The target was the DUF424 domain-containing protein from Archaea: MIAKIHEIDYRTILAVCDKEHLGKEFEEGEIFFKVSERFYKGKEVTKKELEELLQQADSINLFGNKCVEVALNQKLISEKNIILIKGIKHAQIYRV

The starting antibody Fv, with heavy (HC) and light (LC) chains each numbered sequentially: VH: EVQLVESGGGLVKPGGSLKLSCAASGFTFSKFNMSWVRQTPEKRLELVAHITDDGSIKYYPDTVKGRFTISRDNAKNTLYLQMSSLKSEDTAMYYCTRHLLFLDAFEYWGQGTTLTVSS VL: DIVMTQSHKFMSTSVGDRVSITCKASQDIDFFLAWYQQRPGQSPKLLIYSADDRYTGVPDRFTGSGSGTDFTFTISSVQAEDLAVYYCQQYYSRTATFGGGTKLEIK

This is the structural model for those sequences.
């Protein structure tokens, strides 16, 4: 899993994707989404490292079945917070 | 096909109130952050209000804070803007917008509804 | 608020020319910048996001560049349908702000 921290306008944004999705574009029906390297390309992280990062950030953007499952297991989201694009889960979490 | 249809604009006197609506269709409304953006007669674009996908967090520029309230009804696929204490400076075309996923760039825009604040 | 400045309100060009429109932020906004096209009588349309990412369906002649405070939008070979006002927008803040717009006129 790849994670990048952005410090933006008095808040932190955590961008997380599964490694295999980095740099790819997904389009399904009316949904367009790019896993842009500028936003997502950061440090490779373990599940444990991601669990810690998920507690620190003010906003969290997740793309990939693995990283979304970590947030589900920590009860930071529910299934109703998940969008599927080409069968791939993504979710967002806002704390501020 | 994504559609955003604004309604409720009109002529209002200074100090008055008005509620705008935006009917959304062609996408899963509850999964997207939404905003109201206005265009003044001078063609300036201004964010009016920003609401998260679940409606839990709302953002306003200082120019409208305390006077305008953004809300959404995810069961009815409708975005709202309640405006009060209207000023002549609020005269504009009001657009309903859908954000890109995870980004606060504005991917889809409606056709707009016009508010005129005049005595 | 983050002030976005487009120094030219009008630019005149000819079909086939290369034109560049600039946008300056009052503070570092990293790459959190979008460009919009508004043709006469139409709503704005997203062209560029994240400073240099082209939105789906946008022709290759439209490019964006820059980071930090200084950003450029370029049309490599202007077409007649490119007559429009072009706006930059920062989304570094949750309360986004726009540049004043640059109207591209075609001779």
């Amino acid at each position: 899993m790849i994670a990048k921290i952005h410090e933006i306008d008095y808040r932190t944004i955590l961008a997380v994707c599964d490694k295999e999705h980095l740099g790819k574009e997904f389009e399904e029906g009316e949904i367009f989404f790019k896993v842009s390297e500028r936003f997502y390309k950061g440090k490779e992280v373990t599940k444990k490292e991601l669990e810690e990062l998920l507690q620190q950030a003010d906003s969290i953007n997740l793309f990939g079945n693995k990283c979304v499952e970590v947030a589900l297991n920590q009860k930071l989201i529910s299934e109703k917070n998940i969008i599927l694009i080409k069968g791939i889960k993504h979710a967002q979490i806002y704390r501020v | 096909e994504v559609q955003l249809v604004e309604s409720g604009g009109g002529l209002v006197k200074p100090g008055g109130s008005l509620k705008l609506s935006c009917a959304a269709s062609g996408f899963t409304f509850s999964k997207f952050n939404m905003s109201w953006v206005r265009q003044t007669p001078e063609k300036r674009l201004e964010l009016v209000a920003h609401i998260t996908d679940d409606g839990s967090i709302k953002y306003y520029p200082d120019t409208v804070k305390g006077r305008f309230t953004i809300s959404r009804d995810n069961a009815k696929n409708t975005l709202y803007l309640q405006m009060s204490s209207l000023k002549s400076e609020d005269t504009a075309m009001y657009y309903c917008t859908r954000h890109l996923l995870f980004l606060d760039a504005f991917e889809y825009w409606g056709q707009g509804t016009t508010l005129t604040v005049s005595s | 608020d983050i002030v976005m400045t487009q120094s030219h309100k009008f630019m005149s060009t000819s079909v086939g020319d290369r034109v560049s429109i600039t946008c300056k932020a009052s503070q570092d906004i990293d790459f959190f910048l979008a460009w919009y096209q508004q043709r006469p009588g139409q709503s704005p349309k997203l062209l560029i996001y994240s400073a240099d990412d082209r939105y789906t369906g946008v022709p290759d002649r439209f490019t964006g560049s820059g980071s930090g405070t200084d950003f450029t939008f370029t049309i490599s070979s202007v077409q007649a349908e490119d007559l429009a006002v072009y706006y930059c927008q920062q989304y570094y803040s949750r309360t986004a702000t726009f540049g004043g717009g640059t109207k591209l006129e075609i001779k």

All structures and effects on binding described here came from computation rather than experiment.

The first variant carried HC T52L, replacing a CDR-H2 threonine that rested against target Tyr94. It came out behind the starting design in the prediction. No reliable structure of the complex emerged, but leucine may have been too long for the space beside the tyrosine ring.

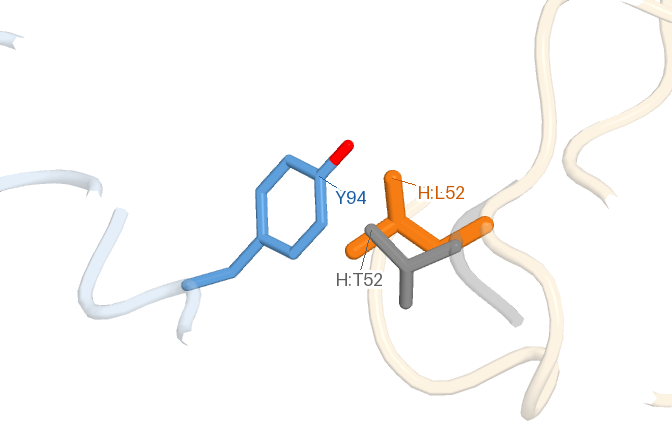
HC T52L beside target Tyr94, with the old side chain in gray, the new one in orange and the target in blue. Here and below, any dashes link polar atoms that lie close in one sampled model; the text counts only contacts that most of the models share.

LC D53W changed a CDR-L2 aspartate that lay against target Lys34 and formed a salt bridge with it. The substitution was predicted to be strongly deleterious, and the binding geometry was uncertain. Losing the charge pair and introducing a bulky indole could both have contributed.

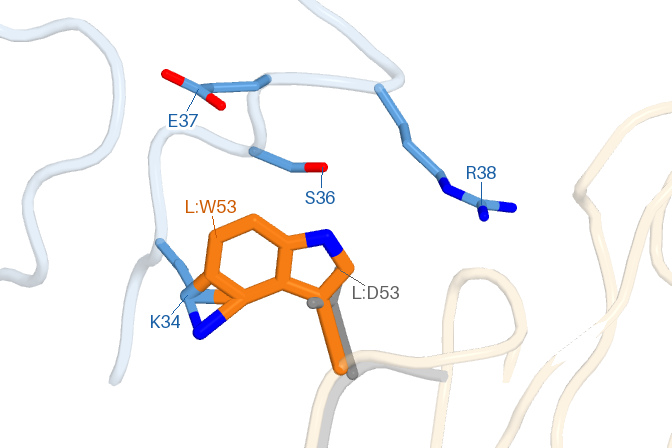
LC D53W with target Lys34, Ser36, Glu37 and Arg38.

HC L101V and LC Y92I were tested together. HC Leu101, in CDR-H3, touched target Phe33 and His90, while LC Tyr92, in CDR-L3, lay against target Ile8 and Asp9 and hydrogen-bonded with the Asp9 backbone and, through its own backbone, with Arg11. The pair underperformed badly in silico and could not be placed with confidence. Both side chains became smaller, which may have loosened the packing, but their effects could not be separated.

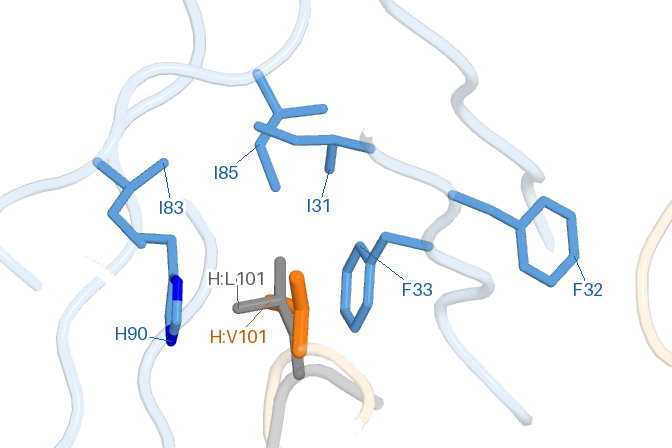
HC L101V among target residues including Phe33, Ile83 and His90.

In CDR-H1, HC N33D altered an asparagine that both touched and hydrogen-bonded to target Tyr94. By the model, this variant was far less likely to bind, and its contacts were unresolved. Because aspartate has nearly the shape of asparagine, the probable cost was a charge beside the aromatic ring or the loss of the amide's hydrogen-bond donor.

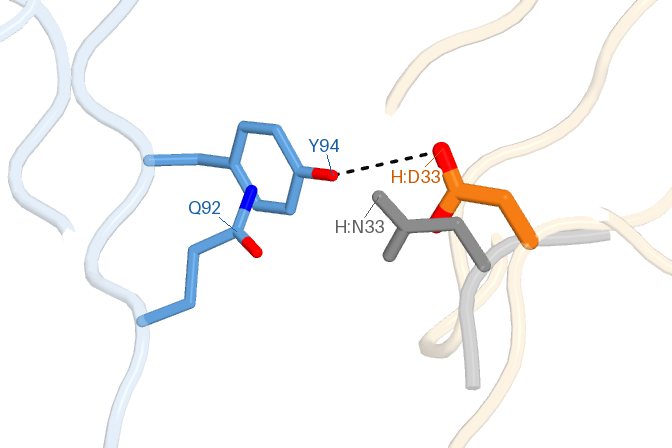
HC N33D with target Gln92 and Tyr94.

The next variant combined HC K31S with HC R98N. Lys31, in CDR-H1, hydrogen-bonded to the target backbone at Lys80 and Ile82 and touched Ile83; Arg98, in CDR-H3, formed a salt bridge with target Glu30. The combination was predicted to be neutral and was not retained. HC Ser31 kept only the Ile83 contact and HC Asn98 had no stable partner, suggesting that the lost polar interactions were dispensable or were offset by new LC contacts with target His6 and Glu7.

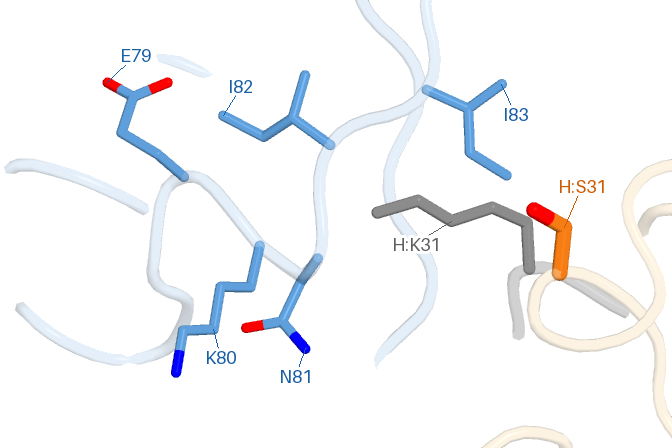
HC K31S beside the target segment from Glu79 to Ile83.

HC D54L replaced a CDR-H2 aspartate that made no consistent contact with the target. The modelled interaction became much stronger, and this variant became the working design. HC Leu54 only grazed target Asn81, although the HC Lys31 backbone gained a hydrogen bond to target Gln92 and HC Phe102 shifted toward target Ile13 and Phe39. The leucine's own contact hardly explained the gain, which may have come from removing an unpaired charge at the edge of the interface.

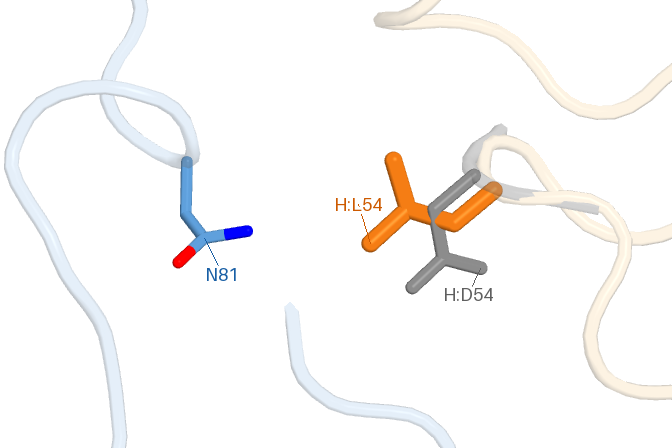
HC D54L with target Asn81.

On this background, HC N33P removed the asparagine that hydrogen-bonded to target Tyr94. The variant came out behind in the prediction. Proline still touched the tyrosine but made no hydrogen bond to it, and HC Asp53 lost its bond to target Gln92. Together with N33D, this suggested a preference for a neutral, hydrogen-bonding amide.

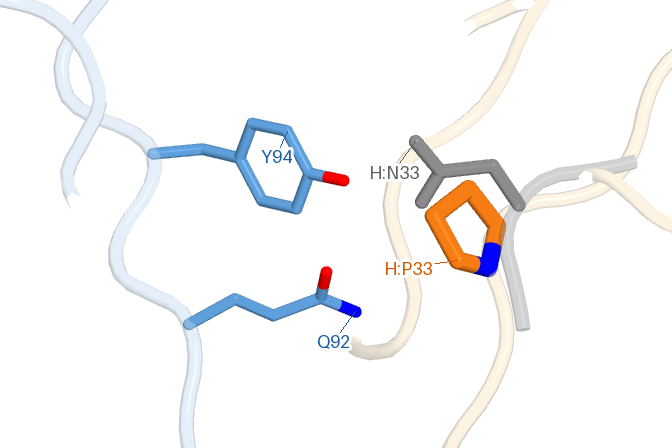
HC N33P with target Gln92 and Tyr94.

HC L54F exchanged the new leucine, in glancing contact with target Asn81, for an aromatic residue. It underperformed the working design in silico. Phenylalanine lay more fully against Asn81, while LC Thr56 lost contact with target Glu27. A large ring apparently offered no advantage against this polar residue.

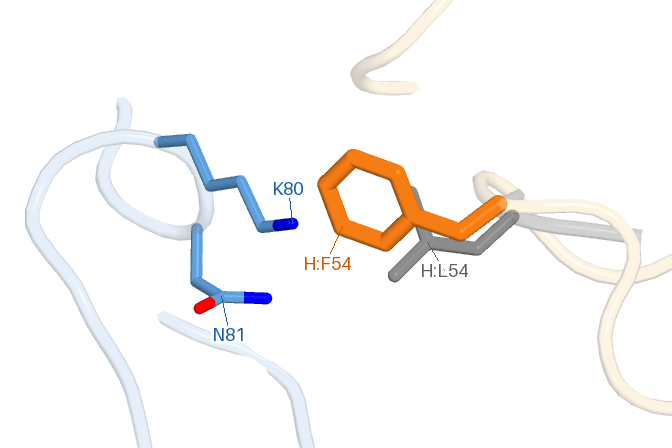
HC L54F with target Lys80 and Asn81.

HC F102P altered a CDR-H3 phenylalanine that by then reached target Ile13, Phe39, Ser59, Ile60, Asn61, Gln92 and Tyr94. The substitution was predicted to be beneficial and entered the working design. Proline settled against target Phe33, Phe39, Tyr40 and Asn61. Hydrogen bonds to target Gln92 were lost, but HC Lys31 gained one to the target Glu79 backbone and HC Phe32 met target Ile31. Proline often stacks well on aromatic rings, and it may also have stiffened the loop in a suitable shape.

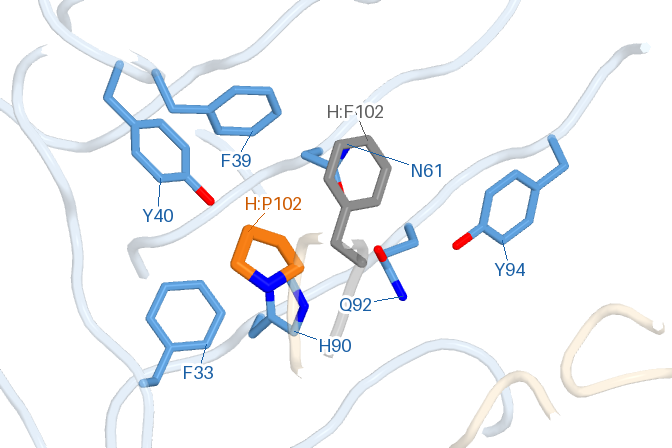
HC F102P among target residues including Phe33, Phe39, Tyr40 and Asn61.

HC L101F was then paired with LC F31Y. The leucine contacted target Phe33, Ile83 and His90, and the CDR-L1 phenylalanine contacted target His6, Arg38 and Phe39. The modelled interaction became much weaker, leaving no dependable structure. Either the larger ring at HC 101 or the added hydroxyl at LC 31 could have crowded a closely fitted site.

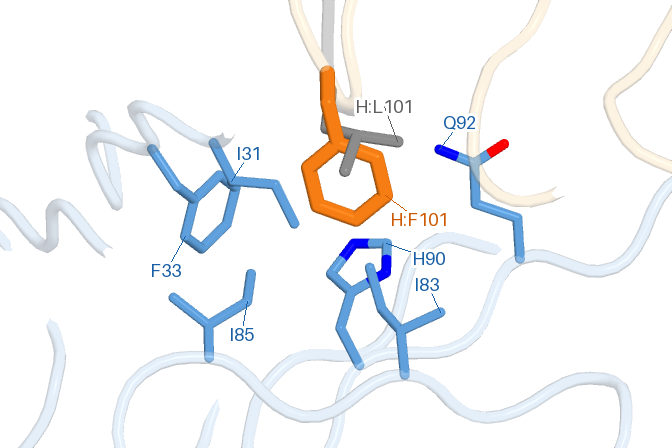
HC L101F among target residues including Phe33, Ile83 and His90.

Another variant joined HC R98S, at the arginine paired with target Glu30, to LC Y92F, at a tyrosine then touching only target Ile8. It fell far behind in the prediction. HC Ser98 made no lasting contact, LC Phe92 touched target Ile8 and Asp9, and CDR-H1 lost contacts with target Ile31, Glu79 and Ile82. The earlier tolerance of R98N cast suspicion on the missing tyrosine hydroxyl, but the replacement and background differed, so the cause remained open.

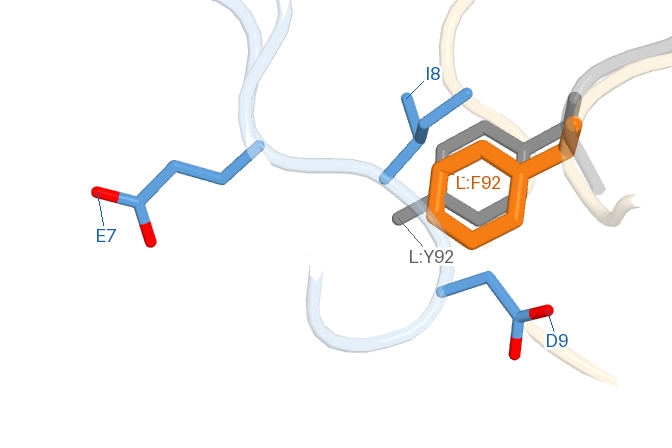
LC Y92F with target Glu7, Ile8 and Asp9.

LC F31L and LC D52V both concerned target Arg38: LC Phe31 lay against it and against His6 and Phe39, while LC Asp52, in CDR-L2, formed a salt bridge with it. The model rated this variant less likely to bind. Both new side chains still touched Arg38, but the charge pair, the His6 and Phe39 contacts of position 31, and a backbone hydrogen bond from LC Ser50 disappeared. Any of these losses might have mattered.

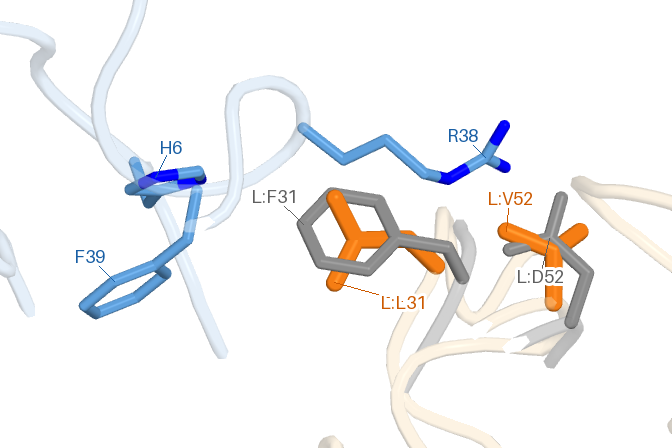
LC F31L and LC D52V with target His6, Arg38 and Phe39.

HC T52V and LC D52Q changed the threonine beside target Tyr94 and the aspartate paired with target Arg38. The modelled interaction was essentially unchanged, and the working design was kept. Valine preserved the Tyr94 contact, plausibly because, unlike leucine, it matches threonine in size and branching. Glutamine touched Arg38, and LC Ser93 gained a hydrogen bond to target Asp9. The salt bridge thus seemed replaceable, hinting that F31L had been the costlier part of the preceding variant.

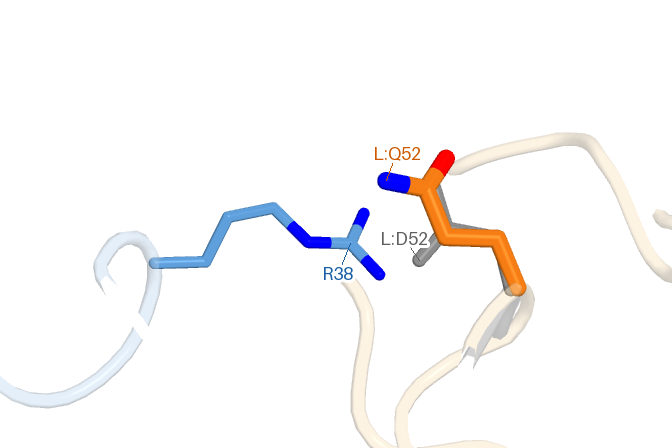
LC D52Q with target Arg38.

Within CDR-H2, HC L54A and HC I57P replaced a leucine then touching target Lys80 and an isoleucine lying on target Tyr94 and Val96. The variant came out level in the prediction and was set aside. Alanine had no stable contact, and proline kept only Val96. This fitted the idea that D54L had helped mainly by removing aspartate.

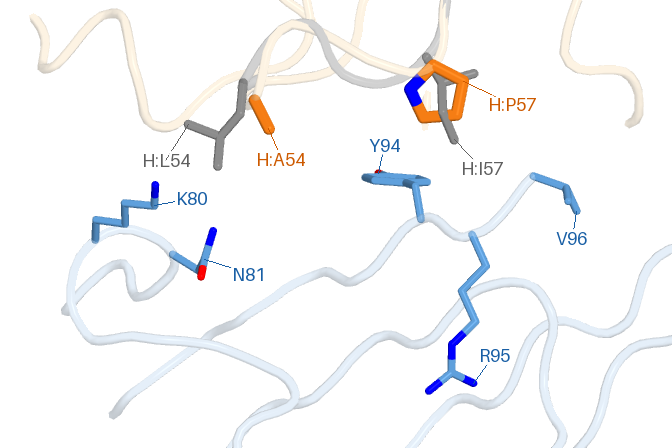
HC L54A and HC I57P with target Lys80, Asn81, Tyr94, Arg95 and Val96.

HC I57L, at the same isoleucine on target Tyr94 and Val96, was combined with LC Y91F, at a CDR-L3 tyrosine with no persistent target contact. The pair outperformed the working design in silico, and both substitutions were carried forward. HC Leu57 kept the same partners and LC Phe91 remained out of contact. Elsewhere, HC Phe32 reached target Ile83, and LC Tyr92 regained contacts with target Asp9 and Arg11. A subtle repositioning of the loops was plausible, though neither substitution could be credited alone.

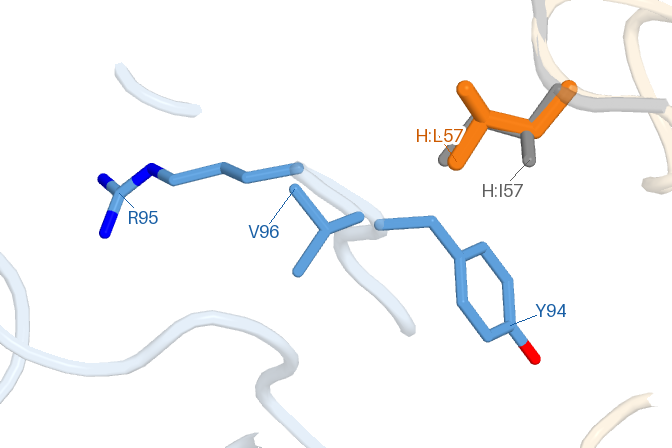
HC I57L with target Tyr94, Arg95 and Val96.

HC F27W and LC F31I replaced a CDR-H1 phenylalanine beside target Glu30 and the phenylalanine spanning target His6, Arg38 and Phe39. Together they were predicted to be deleterious. Tryptophan maintained the Glu30 contact, whereas isoleucine reached only Arg38. The resemblance to F31L suggested that aliphatic residues could not cover this patch, although an effect of the tryptophan was not excluded.

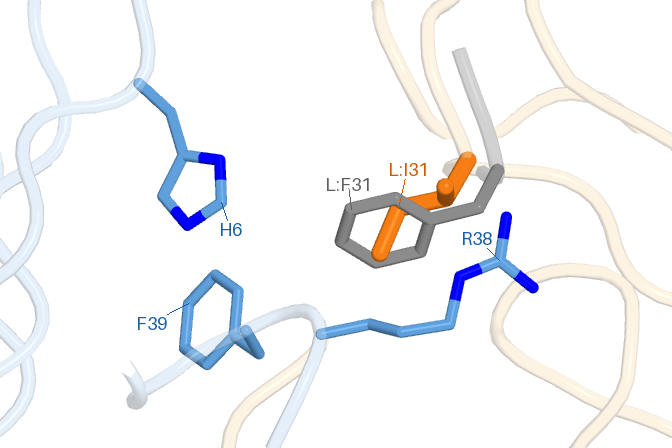
LC F31I with target His6, Arg38 and Phe39.

LC S50Q lengthened a CDR-L2 residue whose backbone hydrogen-bonded to target Arg38. By the model, the variant was about as likely to bind as the working design, and it was not adopted. Glutamine kept the backbone bond and added a hydrogen bond to target Ser36, whose value may have been cancelled by the cost of ordering and desolvating a flexible side chain.

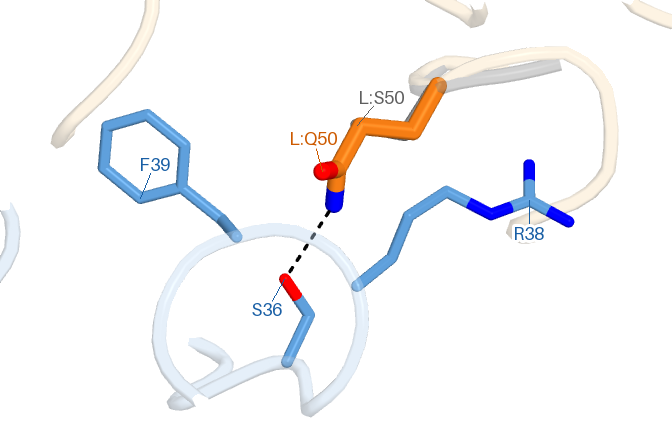
LC S50Q with target Ser36, Arg38 and Phe39.

LC Y55L replaced a CDR-L2 tyrosine resting on target Phe32. The modelled interaction became weaker. Leucine scarcely reached the phenylalanine, so the loss of contact between the two rings was the likely cause.

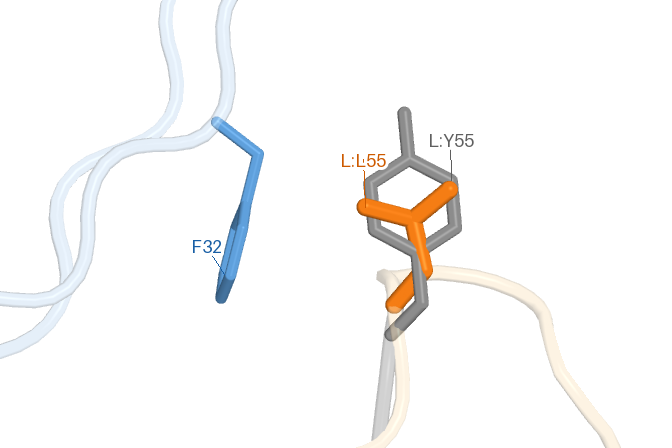
LC Y55L with target Phe32.

The best design overall carried HC D54L, HC I57L, HC F102P and LC Y91F. It came out far ahead of the starting design in the prediction, with a confidently modelled interface.

Its sequence was: VH: EVQLVESGGGLVKPGGSLKLSCAASGFTFSKFNMSWVRQTPEKRLELVAHITDLGSLKYYPDTVKGRFTISRDNAKNTLYLQMSSLKSEDTAMYYCTRHLLPLDAFEYWGQGTTLTVSS VL: DIVMTQSHKFMSTSVGDRVSITCKASQDIDFFLAWYQQRPGQSPKLLIYSADDRYTGVPDRFTGSGSGTDFTFTISSVQAEDLAVYYCQQFYSRTATFGGGTKLEIK

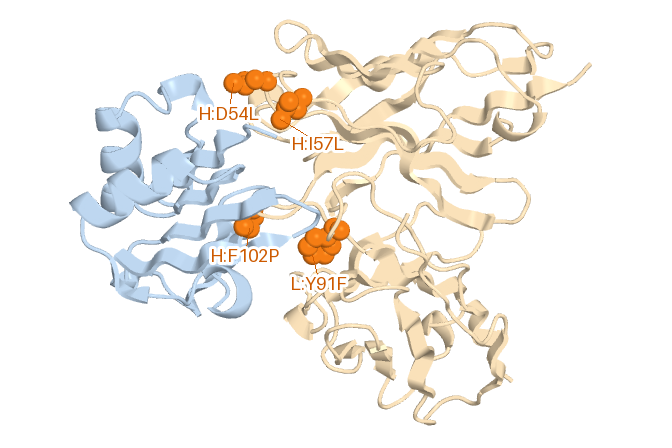
The whole final complex, with the target in pale blue, the binder in pale orange and the side chains that differ from the start as orange spheres.

Overall, the predictions favored closely fitted, largely nonpolar side chains against the target's aromatic residues. In CDR-H3, this meant proline at HC 102 against target Phe33, Phe39 and Tyr40, with leucine retained at HC 101. Around target Tyr94, they favored asparagine at HC 33, a small branched residue at HC 52, and leucine at HC 57, which was tested only alongside LC Phe91. At HC 54, a modest uncharged side chain was preferred to aspartate or phenylalanine. On the light chain, they favored aspartate at 53 opposite target Lys34, tyrosine at 55 against target Phe32, phenylalanine at 31 across target His6, Arg38 and Phe39, and tyrosine at 92 beside target Ile8 and Asp9. The evidence for HC 101, LC 31 and LC 92 came only from paired substitutions and was correspondingly less certain.

The changes to avoid, by the model, were charge or proline at HC 33, extra bulk at HC 52 or LC 53, resizing HC 101, and exchanging the light chain's contacting rings for aliphatic side chains. The salt bridges to target Glu30 and Arg38 could each be lost without predicted cost in some combinations, and an added hydrogen bond to target Ser36 brought no predicted gain, so fit and the placement of charge appeared to matter more than accumulating polar contacts.